# Designing a minibinder against SmrB

The target is the Smr domain of the Escherichia coli ribosome rescue factor SmrB.

Target sequence: LDLHGLTQLQAKQELGALIAACRREHVFCACVMHGHGKHILKQQTPLWLAQHPHVMAFHQAPKEYGGDAALLVLIE

Starting binder sequence: MLVIIILTDKKTGYVFGINVNVKPDESKDQVIQDIKDEMRKELSKIMDDQSDIELSVIERPDLEGPNLTKKQIRDIIKEGVRQLKIVLNQ

Here is the predicted structure of the unmutated complex.
């Protein structure tokens, strides 16, 4: 999922939809691209993930999956 | 009650978070401290100086979190710290 270029509201909506889809399809890991540097989505995406009850954990993606521009999300 | 514990390495910007549910009959402070202690334990295996590591807590008493077992929590923390070690070696 790539959040780059989305408004904060659109990004929150897309994160919710992604989590719901992963739950429906029994996918336990997702990659969320938020962007580099001081981009607002980089700072906000962890906070929005904290609001989703089926998210178990998240961490910065490995370099081959986006590195500091992305998060891997573990979903219940 | 949803509680999120976030590990941030200020030097690299690495972030790792774990979401847990605190049941009404559990001590919130004890659950939080147990997770922080486990994080500090795993961190000590990969670094001598944790002064750049910030552990922060977000509480959402209006939400419920995932009901993770102690084993799941330990395994998740091990993986989050393992990835930090990789970032530090880049």

All structures and binding outcomes here are computed, not measured.

## Mutant 1

Q: The starting binder receives L to K at position 68 and Q to Y at position 90, both in loops. L68 rests against target M56, while Q90 grazes target K63. How does binding change?

A: Predicted binding erodes, so the starting design remains the current lead. No reliable bound structure emerges. Lysine may suit the greasy methionine poorly, but neither substitution is tested alone.

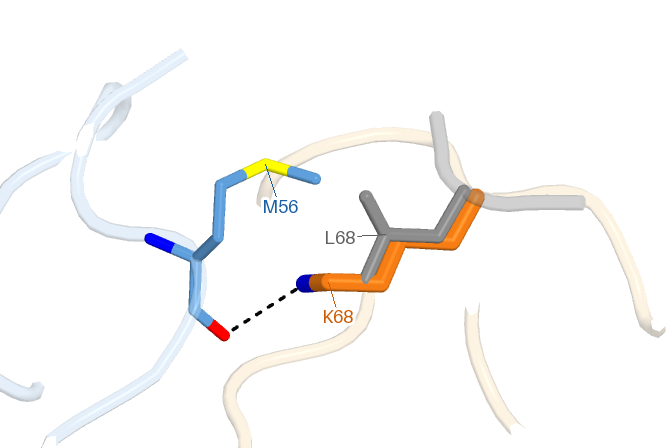
L to K at position 68 beside target M56, with the old side chain gray, the new one orange and target residues blue. Only one of the repeated predictions is pictured each time, with dashes for its possible hydrogen bonds; the description keeps to bonds found in a majority of the models.

## Mutant 2

Q: Binder T8, in the first strand, and D25, in a loop, make no lasting target contact. Should T to I at position 8 and D to N at position 25 go into affinity maturation?

A: They are optional; predicted binding seems unaffected, and the current lead stays. Neither new residue engages the target, which probably explains why.

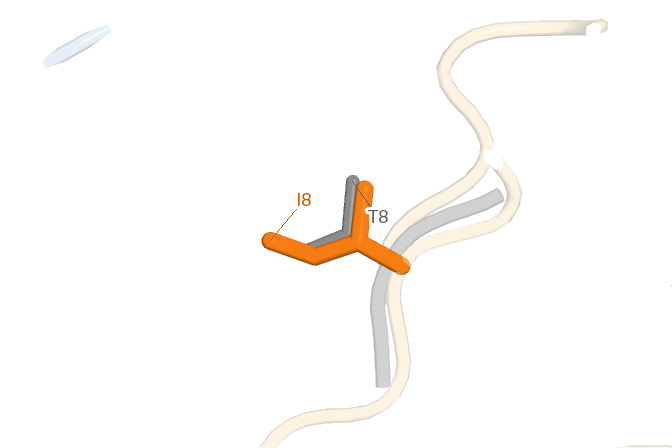
T to I at position 8, with no target residue close enough to draw.

## Mutant 3

Q: Binder V15, in the second strand, shares a backbone hydrogen bond with target Q60, and loop residue G65 brushes target P53. With V to N at position 15 and G to I at position 65, does the binder become less sticky?

A: Yes, it is predicted to be far less sticky, and both are dropped. Its placement is too uncertain to show contacts. Asparagine may destabilize the strand, or isoleucine may strain the loop.

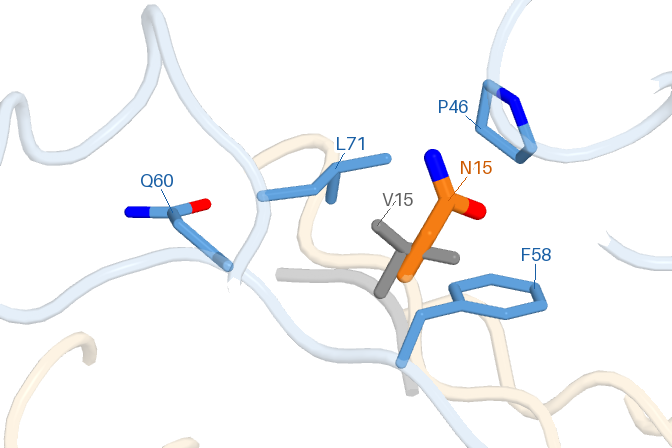
V to N at position 15, near target P46, F58, Q60 and L71.

## Mutant 4

Q: How do F to E at position 16, N to F at position 19 and R to H at position 60 affect binding? In the binder's second strand, F16 touches target H59, while N19 meets target A50 and hydrogen-bonds to the V55 and M56 backbones. Third-strand R60 grazes target Q51.

A: They boost predicted binding slightly, making this the current lead. E16 still touches target H59, and H60 brushes target A50. F19 loses the bond to target V55 but adds contact with L49 and F58, so nonpolar burial may compensate.

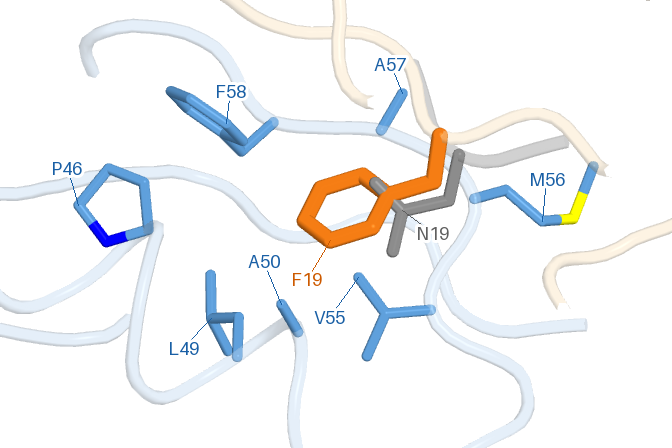
N to F at position 19, among target residues including L49, A50, V55 and F58.

## Mutant 5

Q: Are V to F at position 15 and Q to E at position 90 worth carrying forward? Binder V15 now lies against target K42 and F58, and Q90 skims target K63.

A: They are optional; modelled binding is about the same, and neither is kept. F15 also reaches target L71, while E90 stays peripheral. The preserved backbone bond to target Q60 may matter more than side-chain size.

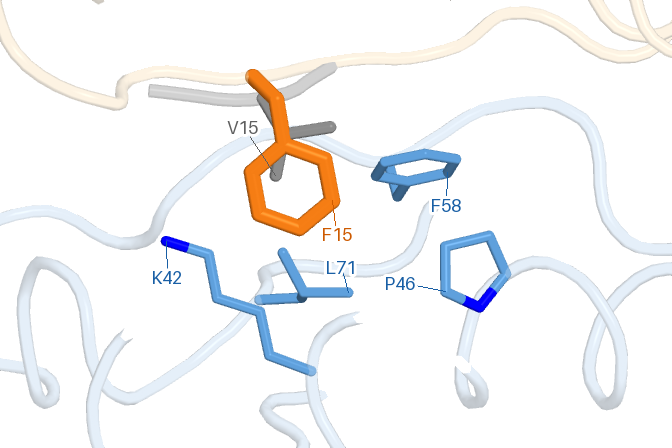
V to F at position 15, near target K42, P46, F58 and L71.

## Mutant 6

Q: Binder E16 touches target H59, and Q83, in the second helix, touches target H59 and P62. Do E to F at position 16 and Q to E at position 83 loosen the binder's grip?

A: No, the predicted grip is similar, and the current lead stands. Both positions keep their partners, suggesting that this patch tolerates varied chemistry.

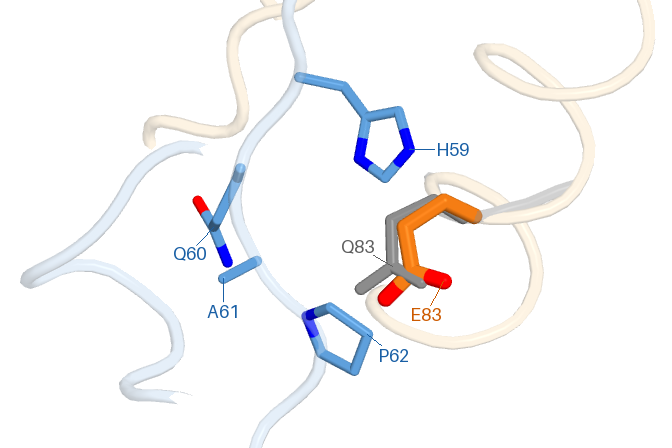
Q to E at position 83, beside target H59, Q60, A61 and P62.

## Mutant 7

Q: What do I to V at position 5, E to F at position 16 and F to N at position 19 do to binding? Binder I5, in the first strand, has no steady target partner. E16 meets target H59, and F19 covers target L49, A50, V55, M56 and F58.

A: They leave predicted binding much as it is and are not kept. V5 stays off the interface, and F16 meets target H59. N19 hydrogen-bonds to the backbones of target L49 and V55, perhaps offsetting the lost ring.

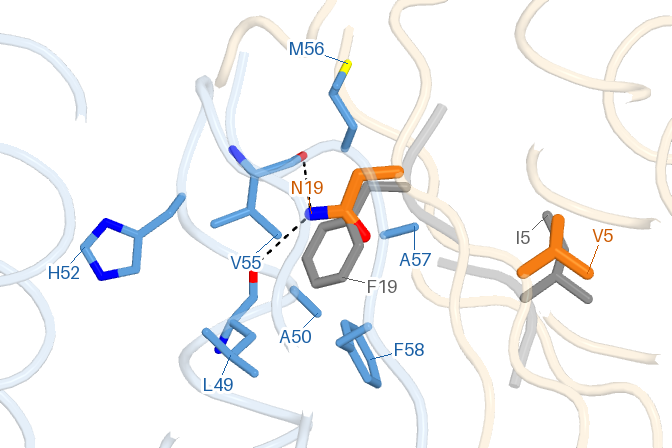
F to N at position 19 and I to V at position 5, with target residues including L49, V55 and M56.

## Mutant 8

Q: Should I to G at position 4 and F to N at position 19 enter the next round? Binder I4, in the first strand, only skims target P46 and A50, while F19 covers the patch around target A50 and V55.

A: Yes; they greatly boost predicted binding, and this becomes the current lead. N19 now hydrogen-bonds to the backbones of target L49, H52 and V55, keeping its backbone pairing with M56. G4 hardly touches target A50, but binder I6 settles against it. Since N19 brings no gain in mutant 7, a plausible inference is that removing bulk at position 4 allows a closer fit.

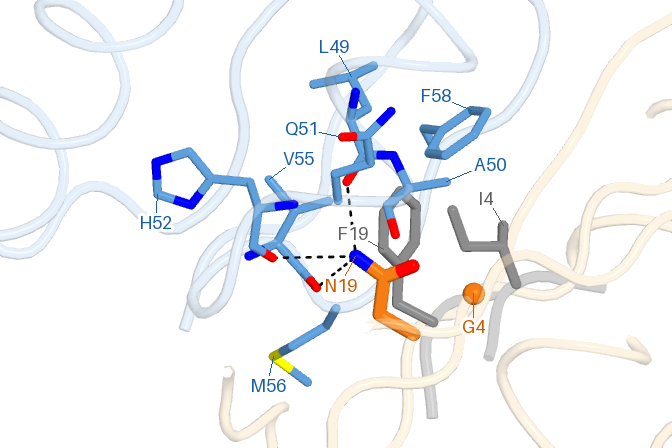
F to N at position 19 and I to G at position 4, with target residues including L49, A50, H52 and V55.

## Mutant 9

Q: Binder loop residue S27 has no stable target contact, and Q83 leans on target H59. With S to D at position 27 and Q to E at position 83, is the binder less sticky?

A: No, it is predicted to be about equally sticky, so the current lead stays. D27 remains uninvolved, and E83 touches target H59 and P62. The added negative charge apparently offers little.

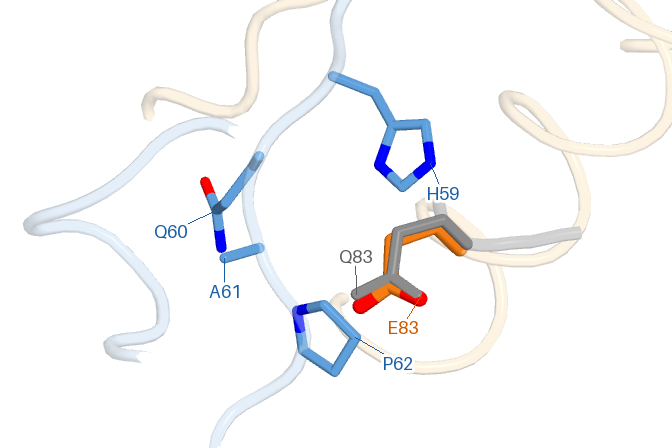
Q to E at position 83, near target H59 through P62.

## Mutant 10

Q: Binder E16 rests on target H59, and binder H60 on target Q51. How does binding respond to E to F at position 16 and H to R at position 60?

A: Computed binding improves, and this becomes the current lead. F16 keeps the contact with target H59, R60 hydrogen-bonds to target Q51, and binder I58 gains target L47. Arginine's long reach may help, although its effect is not separated from phenylalanine's.

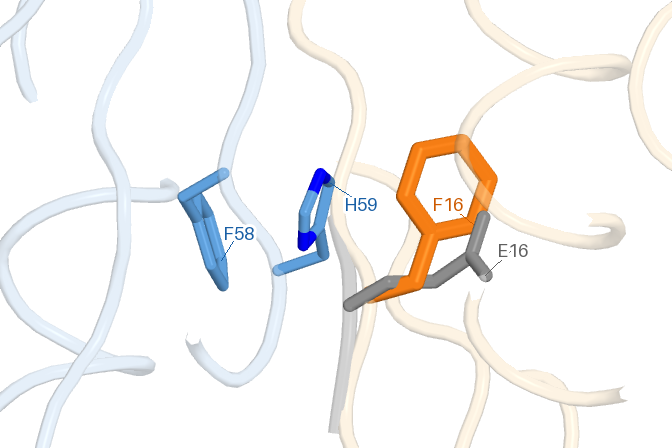
E to F at position 16, beside target F58 and H59.

## Mutant 11

Q: Do E to K at position 64 and Q to E at position 83 belong in affinity maturation? Binder loop residue E64 brushes target P53, and Q83 contacts target H59.

A: They are optional; predicted affinity barely moves, and neither is adopted. Both keep the same contacts, suggesting that charge matters little at these spots.

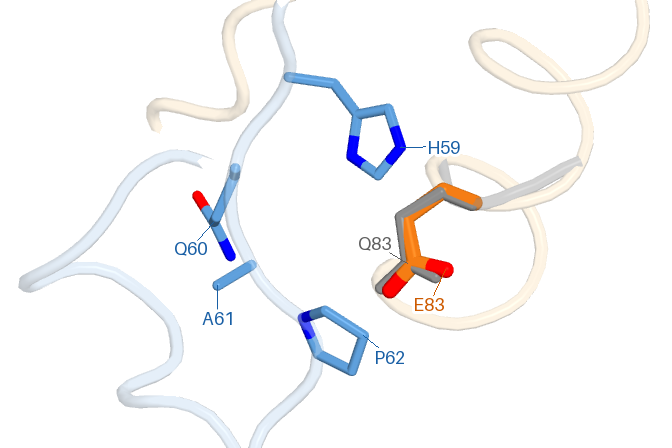
Q to E at position 83, with target H59 through P62.

## Mutant 12

Q: Neither binder S27 nor R40, in the first helix, steadily touches the target. Do S to D at position 27 and R to Y at position 40 weaken the binder's hold?

A: No, the modelled hold is similar, and the current lead is unchanged. Binder I58 loses target L47, but both new residues stay off the interface, which likely limits their effect.

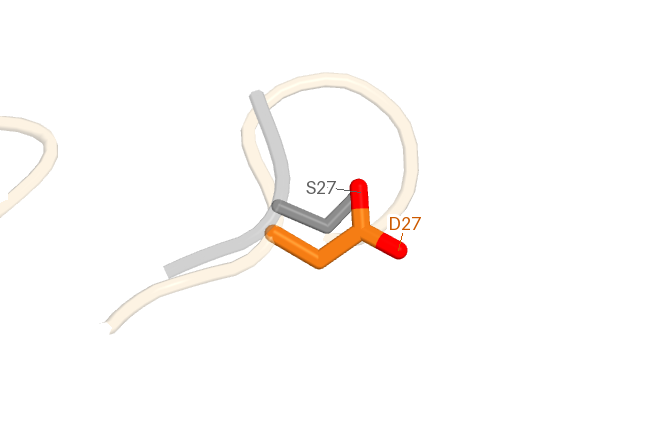
S to D at position 27, with no target residue near enough to show.

## Mutant 13

Q: In a binder loop, E64 grazes target P53 and P66 sits against target M56. How do E to W at position 64 and P to Y at position 66 change binding?

A: They sharply erode predicted binding and are discarded. W64 still only grazes target P53, while Y66 touches target M56 and E76. Binder L2 loses target H52 and P53, and binder I76 loses target A57. Adding bulky rings or losing proline's rigidity may shift the fit.

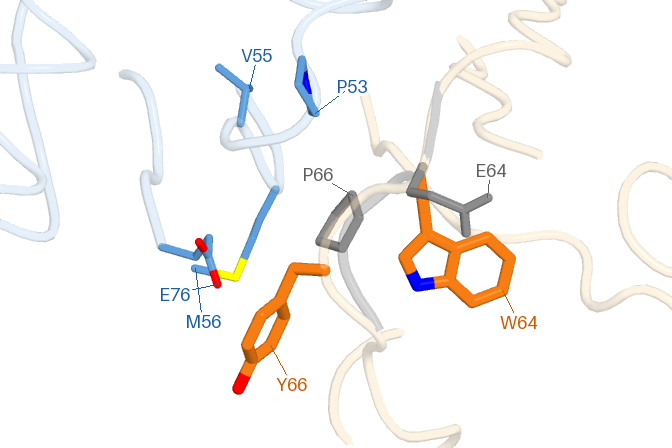
P to Y at position 66 and E to W at position 64, near target P53, V55, M56 and E76.

## Mutant 14

Q: Should I to A at position 6 and R to Q at position 60 go forward? Binder I6 presses on target A50, and R60 hydrogen-bonds to target Q51.

A: No; they are predicted to undermine binding. Binder Q60 keeps the hydrogen bond, but A6 has no steady target contact and I58 loses target L47. Reduced nonpolar contact is a likely cause, though either substitution could contribute.

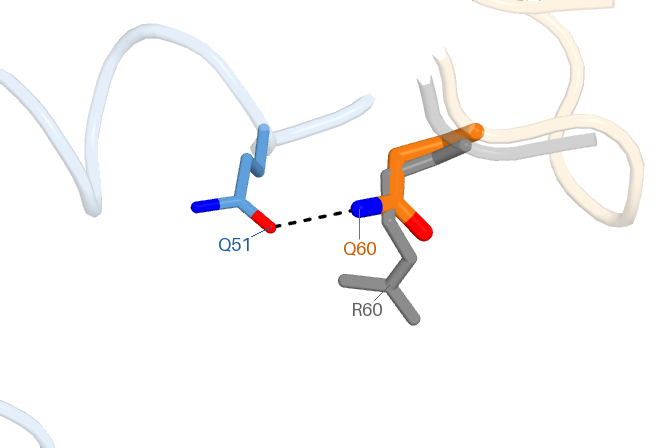
R to Q at position 60, beside target Q51.

## Mutant 15

Q: Is the binder less sticky with I to L at position 58, I to M at position 76 and V to R at position 87? Third-strand I58 touches target L47 and Q51. In the second helix, I76 meets target A57 and L74, and V87 skims target Q60.

A: Yes, it is expected to be less sticky, so the current lead stays. L58 keeps its partners, M76 trades target A57 for M56, and R87 hydrogen-bonds to target Q60 and A61. Binder R60 loses its bond to target Q51, which, with the altered packing, may outweigh those gains.

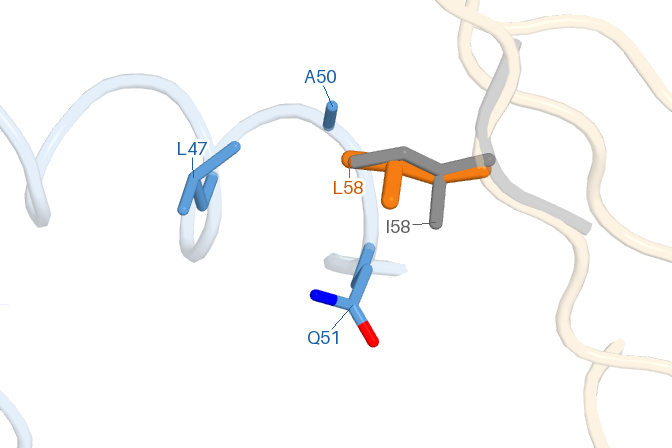
I to L at position 58, near target L47, A50 and Q51.

## Mutant 16

Q: What happens to binding with I to M at position 6, Y to S at position 14 and I to K at position 58? Binder I6 touches target A50, second-strand Y14 touches target Q60, and I58 touches target L47 and Q51.

A: Predicted binding erodes greatly, and none is kept. M6 shifts to target P46 and F58, S14 hydrogen-bonds to target Q60, and K58 loses target L47. Binder R60 also loses its bond to target Q51. A poorer fit against the target helix may be responsible.

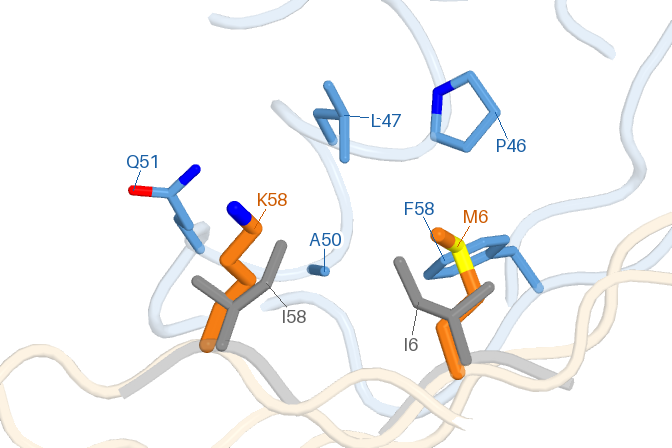
I to M at position 6 and I to K at position 58, near target P46, L47, A50, Q51 and F58.

## The best design and what it teaches

The best design overall is mutant 10: MLVGIILTDKKTGYVFGINVNVKPDESKDQVIQDIKDEMRKELSKIMDDQSDIELSVIERPDLEGPNLTKKQIRDIIKEGVRQLKIVLNQ

Positions 16, 19 and 60 are back to their original residues, leaving only I to G at position 4. That substitution alone therefore accounts for the large predicted gain over the start.

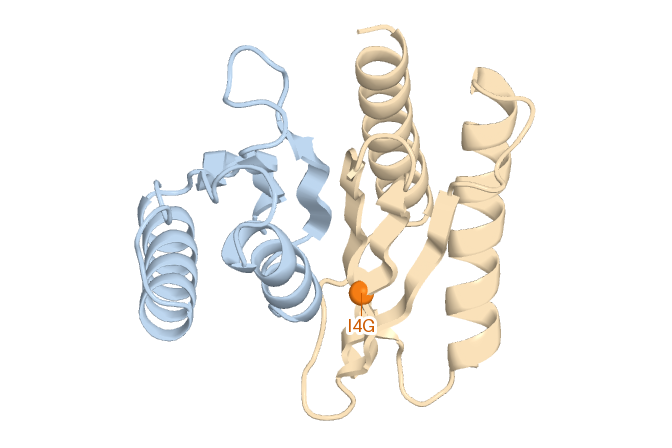
The final complex, with the target pale blue, the binder pale orange and orange spheres marking I to G at position 4.

The predictions favor a binder strand that pairs with the target's backbone, joining binder V15, G17 and N19 to target Q60, F58 and M56. They favor glycine at position 4, probably because it makes room near target A50 and lets N19 reach the backbones of target L49, H52 and V55.

Against the target helix, the favored design places nonpolar I6 on A50, nonpolar I58 on L47, and L2 and hydrogen-bonding R60 on Q51. Binder P66 and L68 cover target M56, and binder I76 covers target A57 and L74. Binder positions 16 and 83, facing target H59, appear more tolerant.

Although the evidence comes from combined substitutions, the predictions argue against charges at positions 58 and 68, asparagine at 15, replacing I6, and bulky residues in the loop at 64 to 66. Extra contacts do not by themselves improve predicted binding; a close fit around the target helix seems to matter more.